# Substitutions in an antibody Fv against a UPF0033 domain-containing protein

The target is a UPF0033 domain-containing protein from Clostridia.

Target sequence: MTKVDARGYSCPEPVIMAQNAVKEGTPVEILVDNMTPVKNISRFAANNNLTMEYVETPEGDYLITLK

Starting Fv, numbered sequentially along each chain: VH: EVQLLESGGGLVQPGGSLRLSCAASGFILSSGATSWVRQAPGKGLEWVSSISGEGGYTYYADSVKGRFTISRDNSKNTLYLQMNSLRAEDTAVYYCARKLYVGGNPHNVTGVWGQGTTVTVSS VL: QAVLTQPASLSASPGASASLTCTLRSGISVGDNMIYWYQQKPGSPPQYLLRYKSDSNKQQGSGVPSRFSGSKDASANAGILLISGLQSEDEADYYCMIATYDSMVFGGGTKLTVL

Structure prediction before any mutation:
């Protein structure tokens, strides 16, 4: 399981980090701090036939799982 | 002006129950996650529980799982912590706390904490 | 094993610098985590100071003086809160925190005394 902490980064950094992690293999967990990267990574996942799920964390960040 | 205001603390015997409230003003609780954090006398901060904004997904520290229940009433913009099977080690000041983005900007973060409400668990 | 370890106390002179450490448990990399810092004065709730992941990914809390800054010591697996030009009002308890996917974890706190 590849884990990426992409919190605090501006667009497009979280999507780039997700792309790079997926190249190393799935599943991938990605932590982001708002819904903008969630939506952008969702589009990346759809375009690459990946399954995506996400949940809001206790601090109010988002954990994305790509597989 | 944004505020969090805790209430419902008091003196309770071991094994008893208590419900804490946290009223929010100046922002909508359901827009993001909100947490309970406690501090025993003379001790550090300990995260207790969180509830997510949309969907109401809940999280608990291991020390309180099965005994405490976090909930939110969106019509009252109020967070609750139902505490059952209380123990002496639950004695603490209980804060509610929230991360907010100033102007909705994820790069401009502030923290909002209430003044706390005191729970004393003693025979 | 505690997830975050902070020294219980630290003393420094007015005008000097204090370096407050927050060491992460083995198996949790400081490089992978955003480190949050809070100040708490007696009788008051904690207040957010700043968060730090890297020099390009950090944020100072509103109204927090620039003499407060964050950094990391990778060799010690630790986050660092640096307070320069110490003032008497900096005497307080300081907590670090990390947020995971299912929890928030605070360090035990450091009591800073300015003498």
């Amino acid at each position: 399981m590849t884990k990426v902490d992409a919190r605090g980064y501006s667009c497009p950094e979280p999507v780039i980090m997700a792309q790079n992690a997926v190249k190393e293999g799935t599943p991938v967990e990605i932590l982001v701090d708002n819904m903008t990267p969630v939506k952008n990574i969702s589009r990346f996942a759809a375009n690459n036939n990946l399954t995506m799920e996400y949940v809001e964390t206790p601090e109010g960040d988002y954990l994305i799982t790509l597989k | 002006e944004v505020q969090l205001l805790e209430s419902g603390g008091g003196l309770v015997q071991p094994g008893g129950s208590l419900r804490l409230s946290c009223a929010a003003s100046g922002f909508i609780l359901s827009s993001g996650a909100t947490s309970w954090v406690r501090q025993a006398p003379g001790k550090g901060l300990e995260w207790v529980s969180s509830i997510s904004g949309e969907g109401g997904y809940t999280y608990y520290a291991d020390s309180v799982k099965g005994r405490f229940t976090i909930s939110r009433d969106n019509s009252k913009n109020t967070l609750y912590l139902q505490m059952n099977s209380l123990r002496a080690e639950d004695t603490a000041v209980y804060y509610c706390a929230r991360k907010l983005y100033v102007g909705g900007n994820p790069h401009n973060v502030t923290g909002v904490w209430g003044q706390g409400t005191t729970v004393t668990v003693s025979s | 094993q505690a997830v975050l370890t902070q020294p219980a106390s630290l003393s420094a002179s007015p005008g000097a610098s204090a370096s407050l450490t927050c060491t992460l448990r083995s198996g949790i990399s400081v490089g992978d985590n955003m480190i949050y810092w809070y100040q708490q004065k007696p009788g008051s709730p904690p207040q957010y100071l700043l968060r730090y992941k890297s020099d390009s990914n950090k944020q100072q809390g509103s109204g927090v003086p620039s003499r407060f800054s964050g950094s990391k010591d990778a060799s010690a697996n630790a986050g660092i809160l640096l307070i320069s030009g110490l003032q008497s009002e900096d005497e307080a308890d300081y907590y670090c925190m990390i947020a995971t996917y299912d929890s928030m974890v605070f360090g035990g706190g450091t009591k800073l005394t300015v003498l």

All structures and effects on binding are computed by a model, not measured.

## Light N33D

What does an acid at this CDR-L1 position do? Computed binding stays level, and the starting design remains the running best. The asparagine only grazes target D5 and R7, and the aspartate makes no lasting contact.

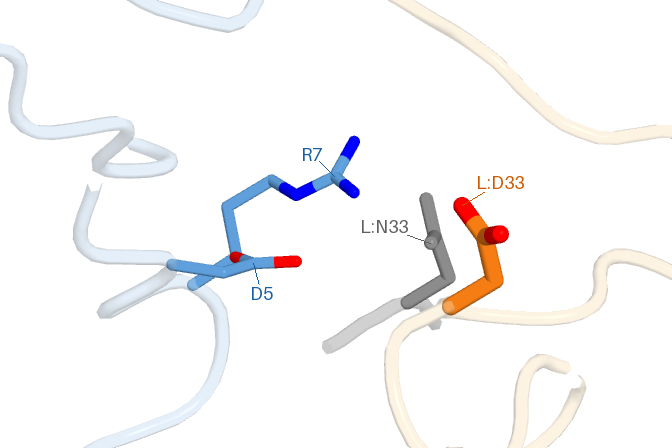
Light N33D near target D5 and R7, with the old side chain gray, the new one orange and target residues blue. Each close-up shows one of several predicted models, with close polar atoms joined by dashes; the text follows the consensus of the predictions, so the two can differ.

## Heavy H107D and light D32S/S103A

How do these substitutions in three loops add up? The predicted effect is neutral, and none is kept. Heavy H107 in CDR-H3 rests against target S10, which aspartate hardly reaches, so that packing appears dispensable. Light positions 32 and 103 keep their faint contacts with target D5 and P58, respectively.

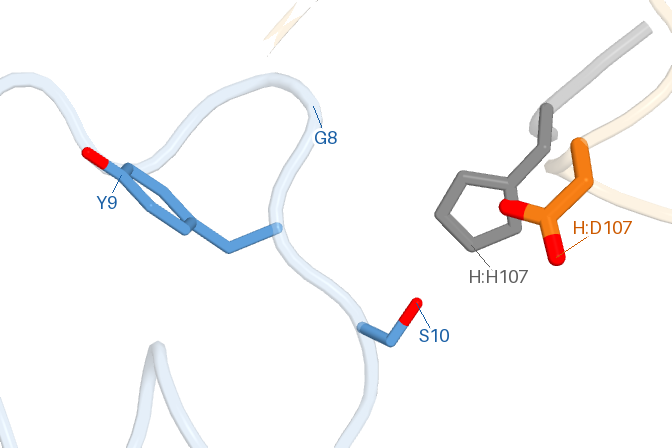
Heavy H107D beside target G8, Y9 and S10.

## Heavy K99G

What follows from removing this CDR-H3 side chain? The variant is expected to be a weaker binder and is dropped. The lysine lies against target E59 and forms a salt bridge with target D61. Glycine can do neither, and the model no longer places the antibody reliably, suggesting that this acidic patch favors a positive partner.

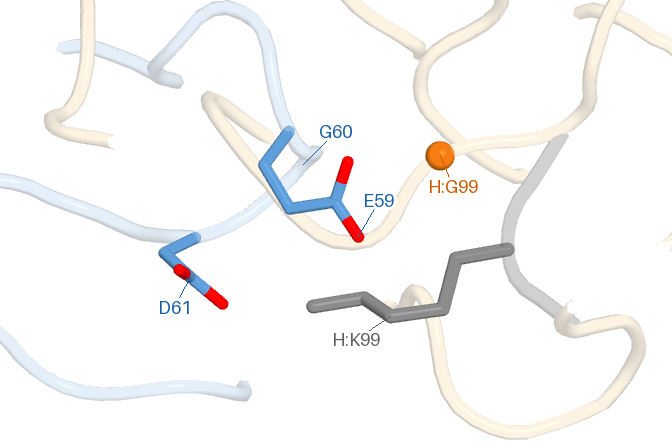
Heavy K99G laid onto the earlier design's pose, with target E59, G60 and D61.

## Heavy Y59N

How does asparagine compare with this CDR-H2 tyrosine? Computed binding falls sharply, so tyrosine stays. It hydrogen-bonds to the backbone of target E56 and packs against T57 and P58, whereas the variant has no dependable pose. Aromatic rings pair well with proline, and asparagine probably cannot replace that surface.

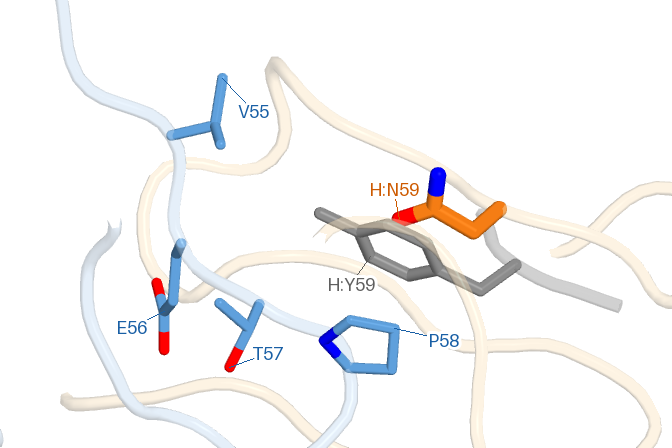
Heavy Y59N alongside target V55 to P58.

## Heavy A33K/P106S and light S103Y

Which way does this combination move the prediction? By the model, the variant is far less likely to bind, and it is discarded. Heavy A33 in CDR-H1 sits against target E56 and hydrogen-bonds to it through its own backbone. Heavy P106 meets target N34, and light S103 skims target P58. Lysine may crowd the alanine's site, but the new arrangement is uncertain and no single substitution can be blamed.

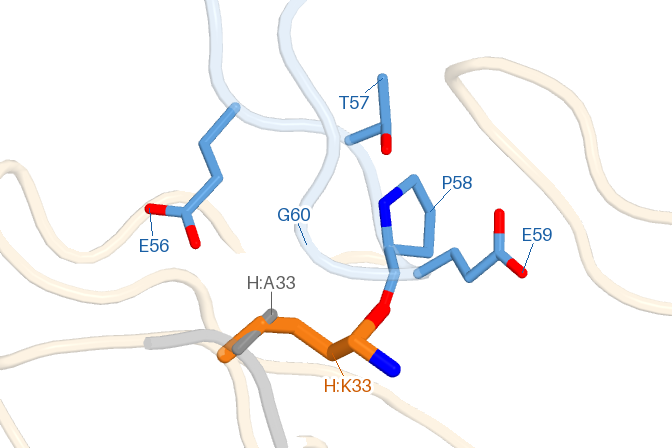
Heavy A33K with target E56 to G60.

## Heavy A33I/S52E and light S103M

What happens when these small residues all grow? The predicted effect is strongly negative, and the originals stay. Heavy A33 and S52 both lie against target E56, while light S103 is peripheral. Isoleucine may be too bulky and glutamate may repel E56, though the variant yields no trustworthy pose and does not separate the causes.

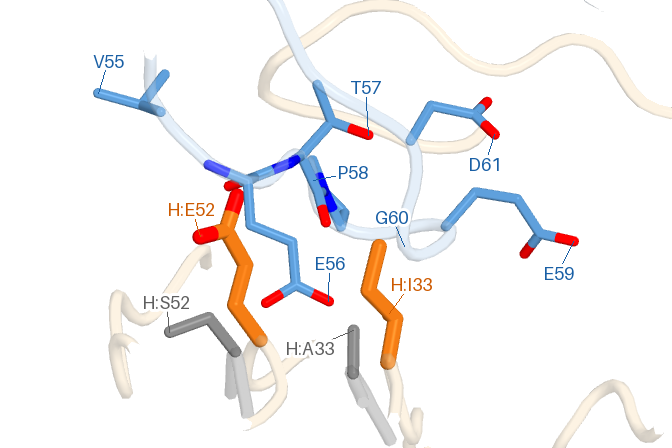
Heavy A33I/S52E laid onto the earlier design's pose, with target V55 to D61.

## Heavy N105D

Does a negative charge here in CDR-H3 matter? Predicted binding is essentially unchanged, and the substitution is not adopted. Neither residue holds a steady contact with the target.

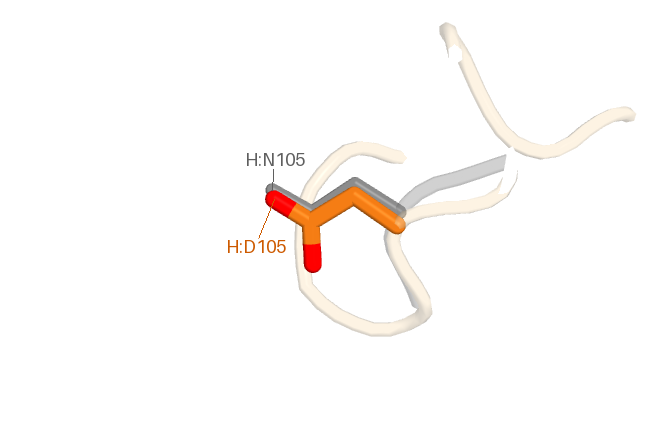
Heavy N105D, with no target residue near enough to draw.

## Heavy Y59W

How does a larger aromatic ring fare? Computed binding goes down, and tyrosine is retained. Tryptophan lacks the hydroxyl that can reach the backbone of target E56, and it may fit poorly over T57 and P58. The model settles on no clear pose, but aromatic character alone seems insufficient.

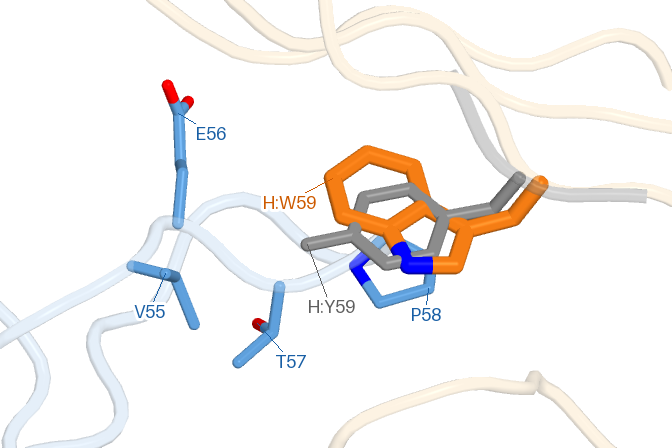
Heavy Y59W next to target V55 to P58.

## Light T100G

What does glycine do at this CDR-L3 position? The variant is about as likely to bind, by the model, so the starting design is still the running best. Threonine and glycine alike only brush target T57 and P58.

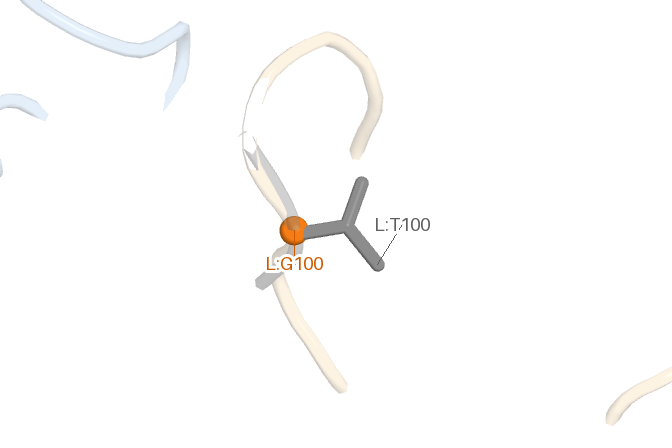
Light T100G, with no target residue within drawing range.

## Heavy Y57K/G111Y and light N33D

What if light N33D returns with two heavy-chain substitutions? The variant is expected to be a stronger binder and becomes the running best. Neither heavy position had a steady contact before. Now heavy K57 packs against target V55, and heavy Y111 lies against target E59 and hydrogen-bonds to it. Light D33 forms a salt bridge with target R7, though it also sits near the like-charged target D5.

Light N33D was neutral alone, so the heavy substitutions probably contribute, but their shares are unknown.

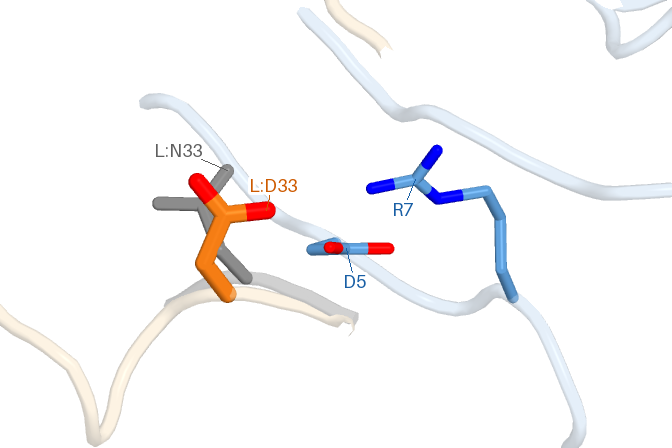
Light N33D in this combination, with target D5 and R7.

## Heavy S50M

How does methionine serve in place of this CDR-H2 serine? Computed binding drops steeply, and serine stays. It sits against target P58 and hydrogen-bonds to that residue's backbone. The methionine variant cannot be placed with confidence, perhaps because the longer side chain takes up the proline's room.

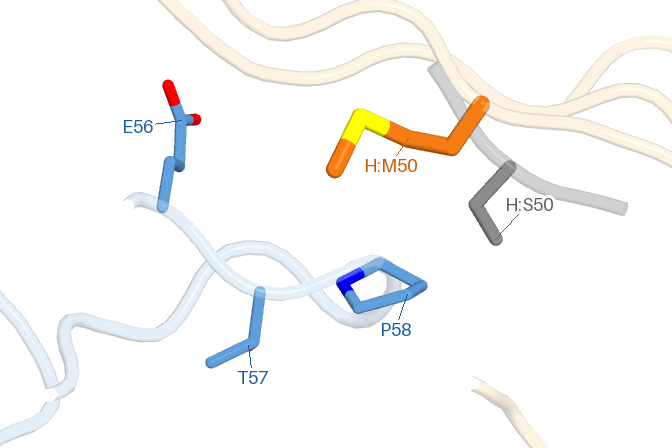
Heavy S50M near target E56, T57 and P58.

## Heavy Y59A and light N57G/S103D

What comes of trimming two side chains and adding an acid? The predicted effect is negative, and the set is dropped. Heavy A59 loses the tyrosine's hydrogen bond and packing along target E56 to P58, barely reaching P58. Light G57 gives up a hydrogen bond to the backbone of target R7 and packing against G8 and Y9. Light position 103 remains marginal.

Elsewhere, light Y36 and K53 gain contacts with target D61 and D5, while heavy K57 leaves target V55 and light D33 loses its salt bridge. Losing the tyrosine plausibly contributes, given the other variants at that position, but it is not isolated here.

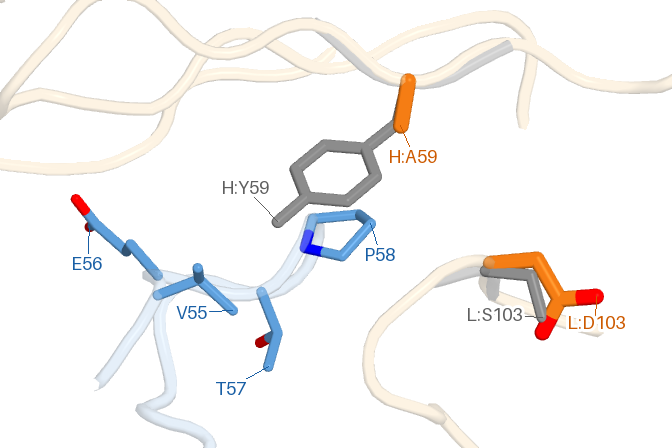
Heavy Y59A and light S103D with target V55 to P58.

## Light M104R

What does a positive charge do in place of this CDR-L3 methionine? Computed binding rises greatly, making this the running best. Methionine packs against target P58 and E59. Arginine keeps the proline contact and forms a salt bridge with E59, so its long stem and charged tip seem to suit both neighbors. That apparently outweighs two losses: the hydrogen bond from heavy S50 to target P58, and a salt bridge that heavy K99 had been making with target E59.

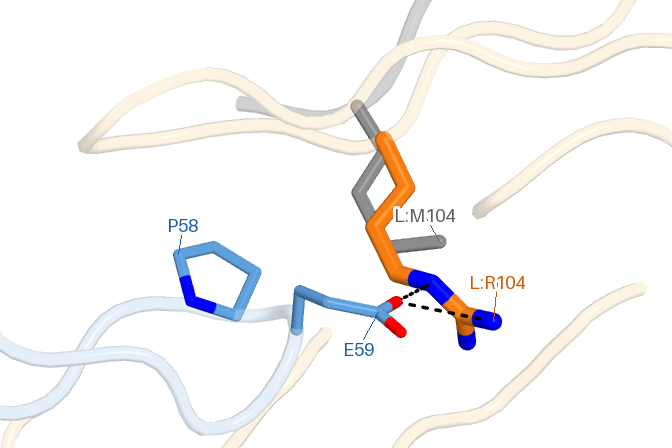
Light M104R beside target P58 and E59.

## Heavy Y111H

How does histidine compare with the CDR-H3 tyrosine acquired earlier? Predicted binding holds about steady, and the running best keeps tyrosine. Histidine gives up the hydrogen bond and packing with target E59. Light D33 also loses both its salt bridge to target R7 and its closeness to target D5, and light N57 leaves target Y9. The contacts do not readily explain why these losses cost so little.

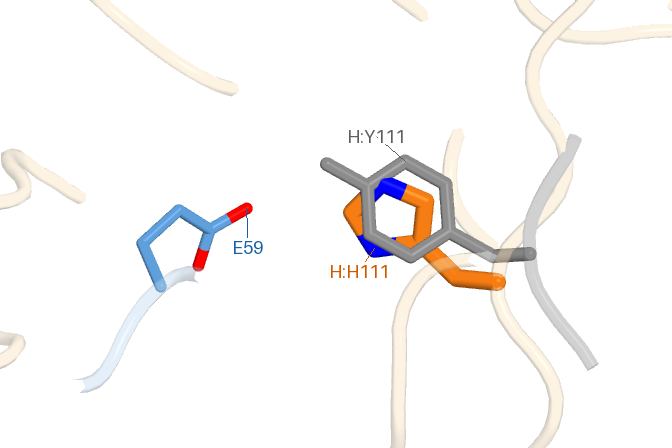
Heavy Y111H with target E59.

## Light K53R

Does exchanging one basic residue for another in CDR-L2 make a difference? By the model, the variant is more likely to bind, and it becomes the running best. Just before the exchange, the lysine only hydrogen-bonds to the backbone of target D5. Arginine bonds to the backbones of target D5 and R7, packs against D5 and Y9, and forms a salt bridge with D5, while light N57 loses its contact with Y9. The broad guanidinium group, with several hydrogen-bond donors, probably makes this possible.

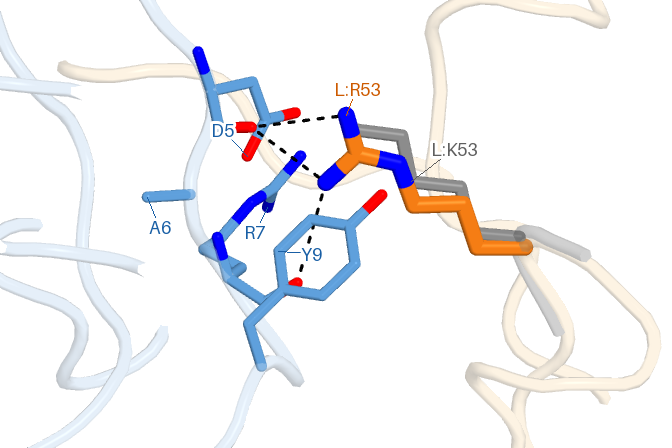
Light K53R among target D5, A6, R7 and Y9.

## Heavy S52K

What does lysine do at this CDR-H2 position? The variant is expected to be a much weaker binder and is set aside. Serine packs against target E56, and with lysine the model finds no convincing arrangement despite the complementary charge. Glutamate here also belonged to a poorly predicted variant, so space may matter more than charge.

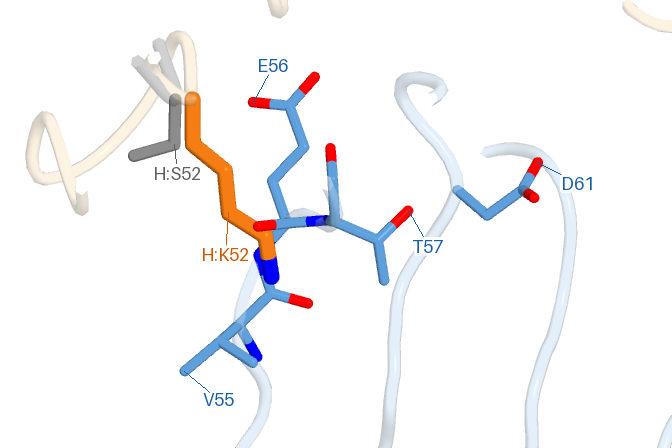
Heavy S52K laid onto the earlier design's pose, with target V55, E56, T57 and D61.

## Heavy A33S

What does adding a hydroxyl to this alanine change? The predicted effect is negligible, and alanine stays. Serine preserves the contacts with target E56 and adds a hydrogen bond to the backbone of target T57, with no evident benefit. Alongside the lysine and isoleucine combinations, this hints that the position needs a small residue.

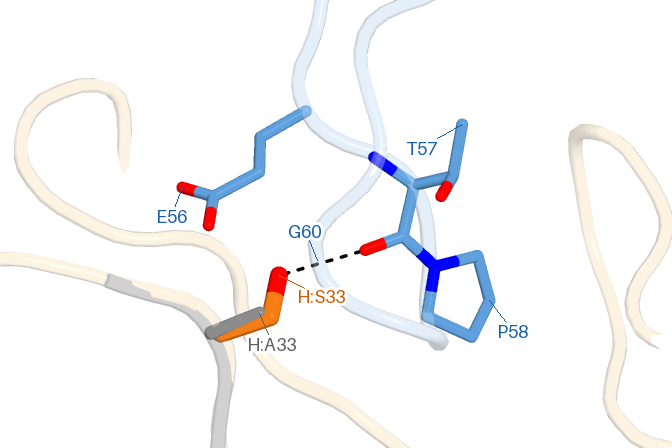
Heavy A33S near target E56, T57, P58 and G60.

## Heavy Y57K/G111Y and light N33D/K53R/M104R

The overall best design carries these substitutions and is expected to be a far stronger binder than the starting Fv.

Final sequence: VH: EVQLLESGGGLVQPGGSLRLSCAASGFILSSGATSWVRQAPGKGLEWVSSISGEGGKTYYADSVKGRFTISRDNSKNTLYLQMNSLRAEDTAVYYCARKLYVGGNPHNVTYVWGQGTTVTVSS VL: QAVLTQPASLSASPGASASLTCTLRSGISVGDDMIYWYQQKPGSPPQYLLRYRSDSNKQQGSGVPSRFSGSKDASANAGILLISGLQSEDEADYYCMIATYDSRVFGGGTKLTVL

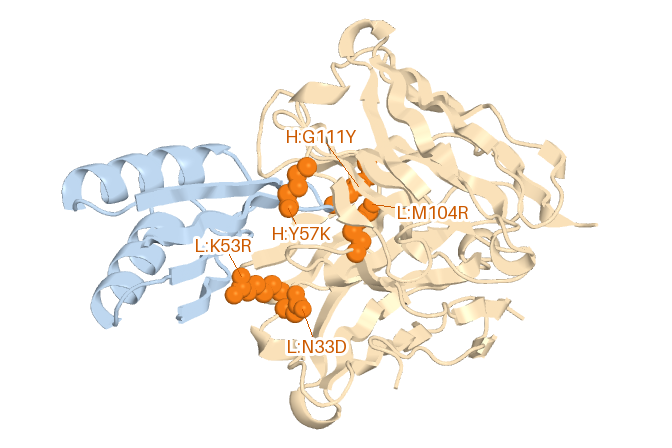
The final complex, with the target pale blue, the binder pale orange and side chains that differ from the start as orange spheres.

## What this target wants from a binder

Along target E56 to D61, the predictions favor a close fit and well-placed positive charge. Light R104 pairs with target E59 and heavy K99 with target D61. Heavy position 59 does best with tyrosine, which joins heavy W47 against target P58. Heavy positions 33, 50 and 52 appear to need small side chains, while heavy 111 accepts tyrosine or histidine.

Along target D5 to Y9, the predictions favor arginine at light 53, with light M34 and N57 supplying neighboring contacts. Heavy Y57K/G111Y and light N33D are supported only as a group.

The model disfavors stripping heavy K99, replacing heavy Y59, and adding bulk beside target E56 or at heavy 50, even when the charge looks attractive. Substitutions at the fringe, such as those at heavy 105 and 107 or light 32 and 100, bring little predicted change.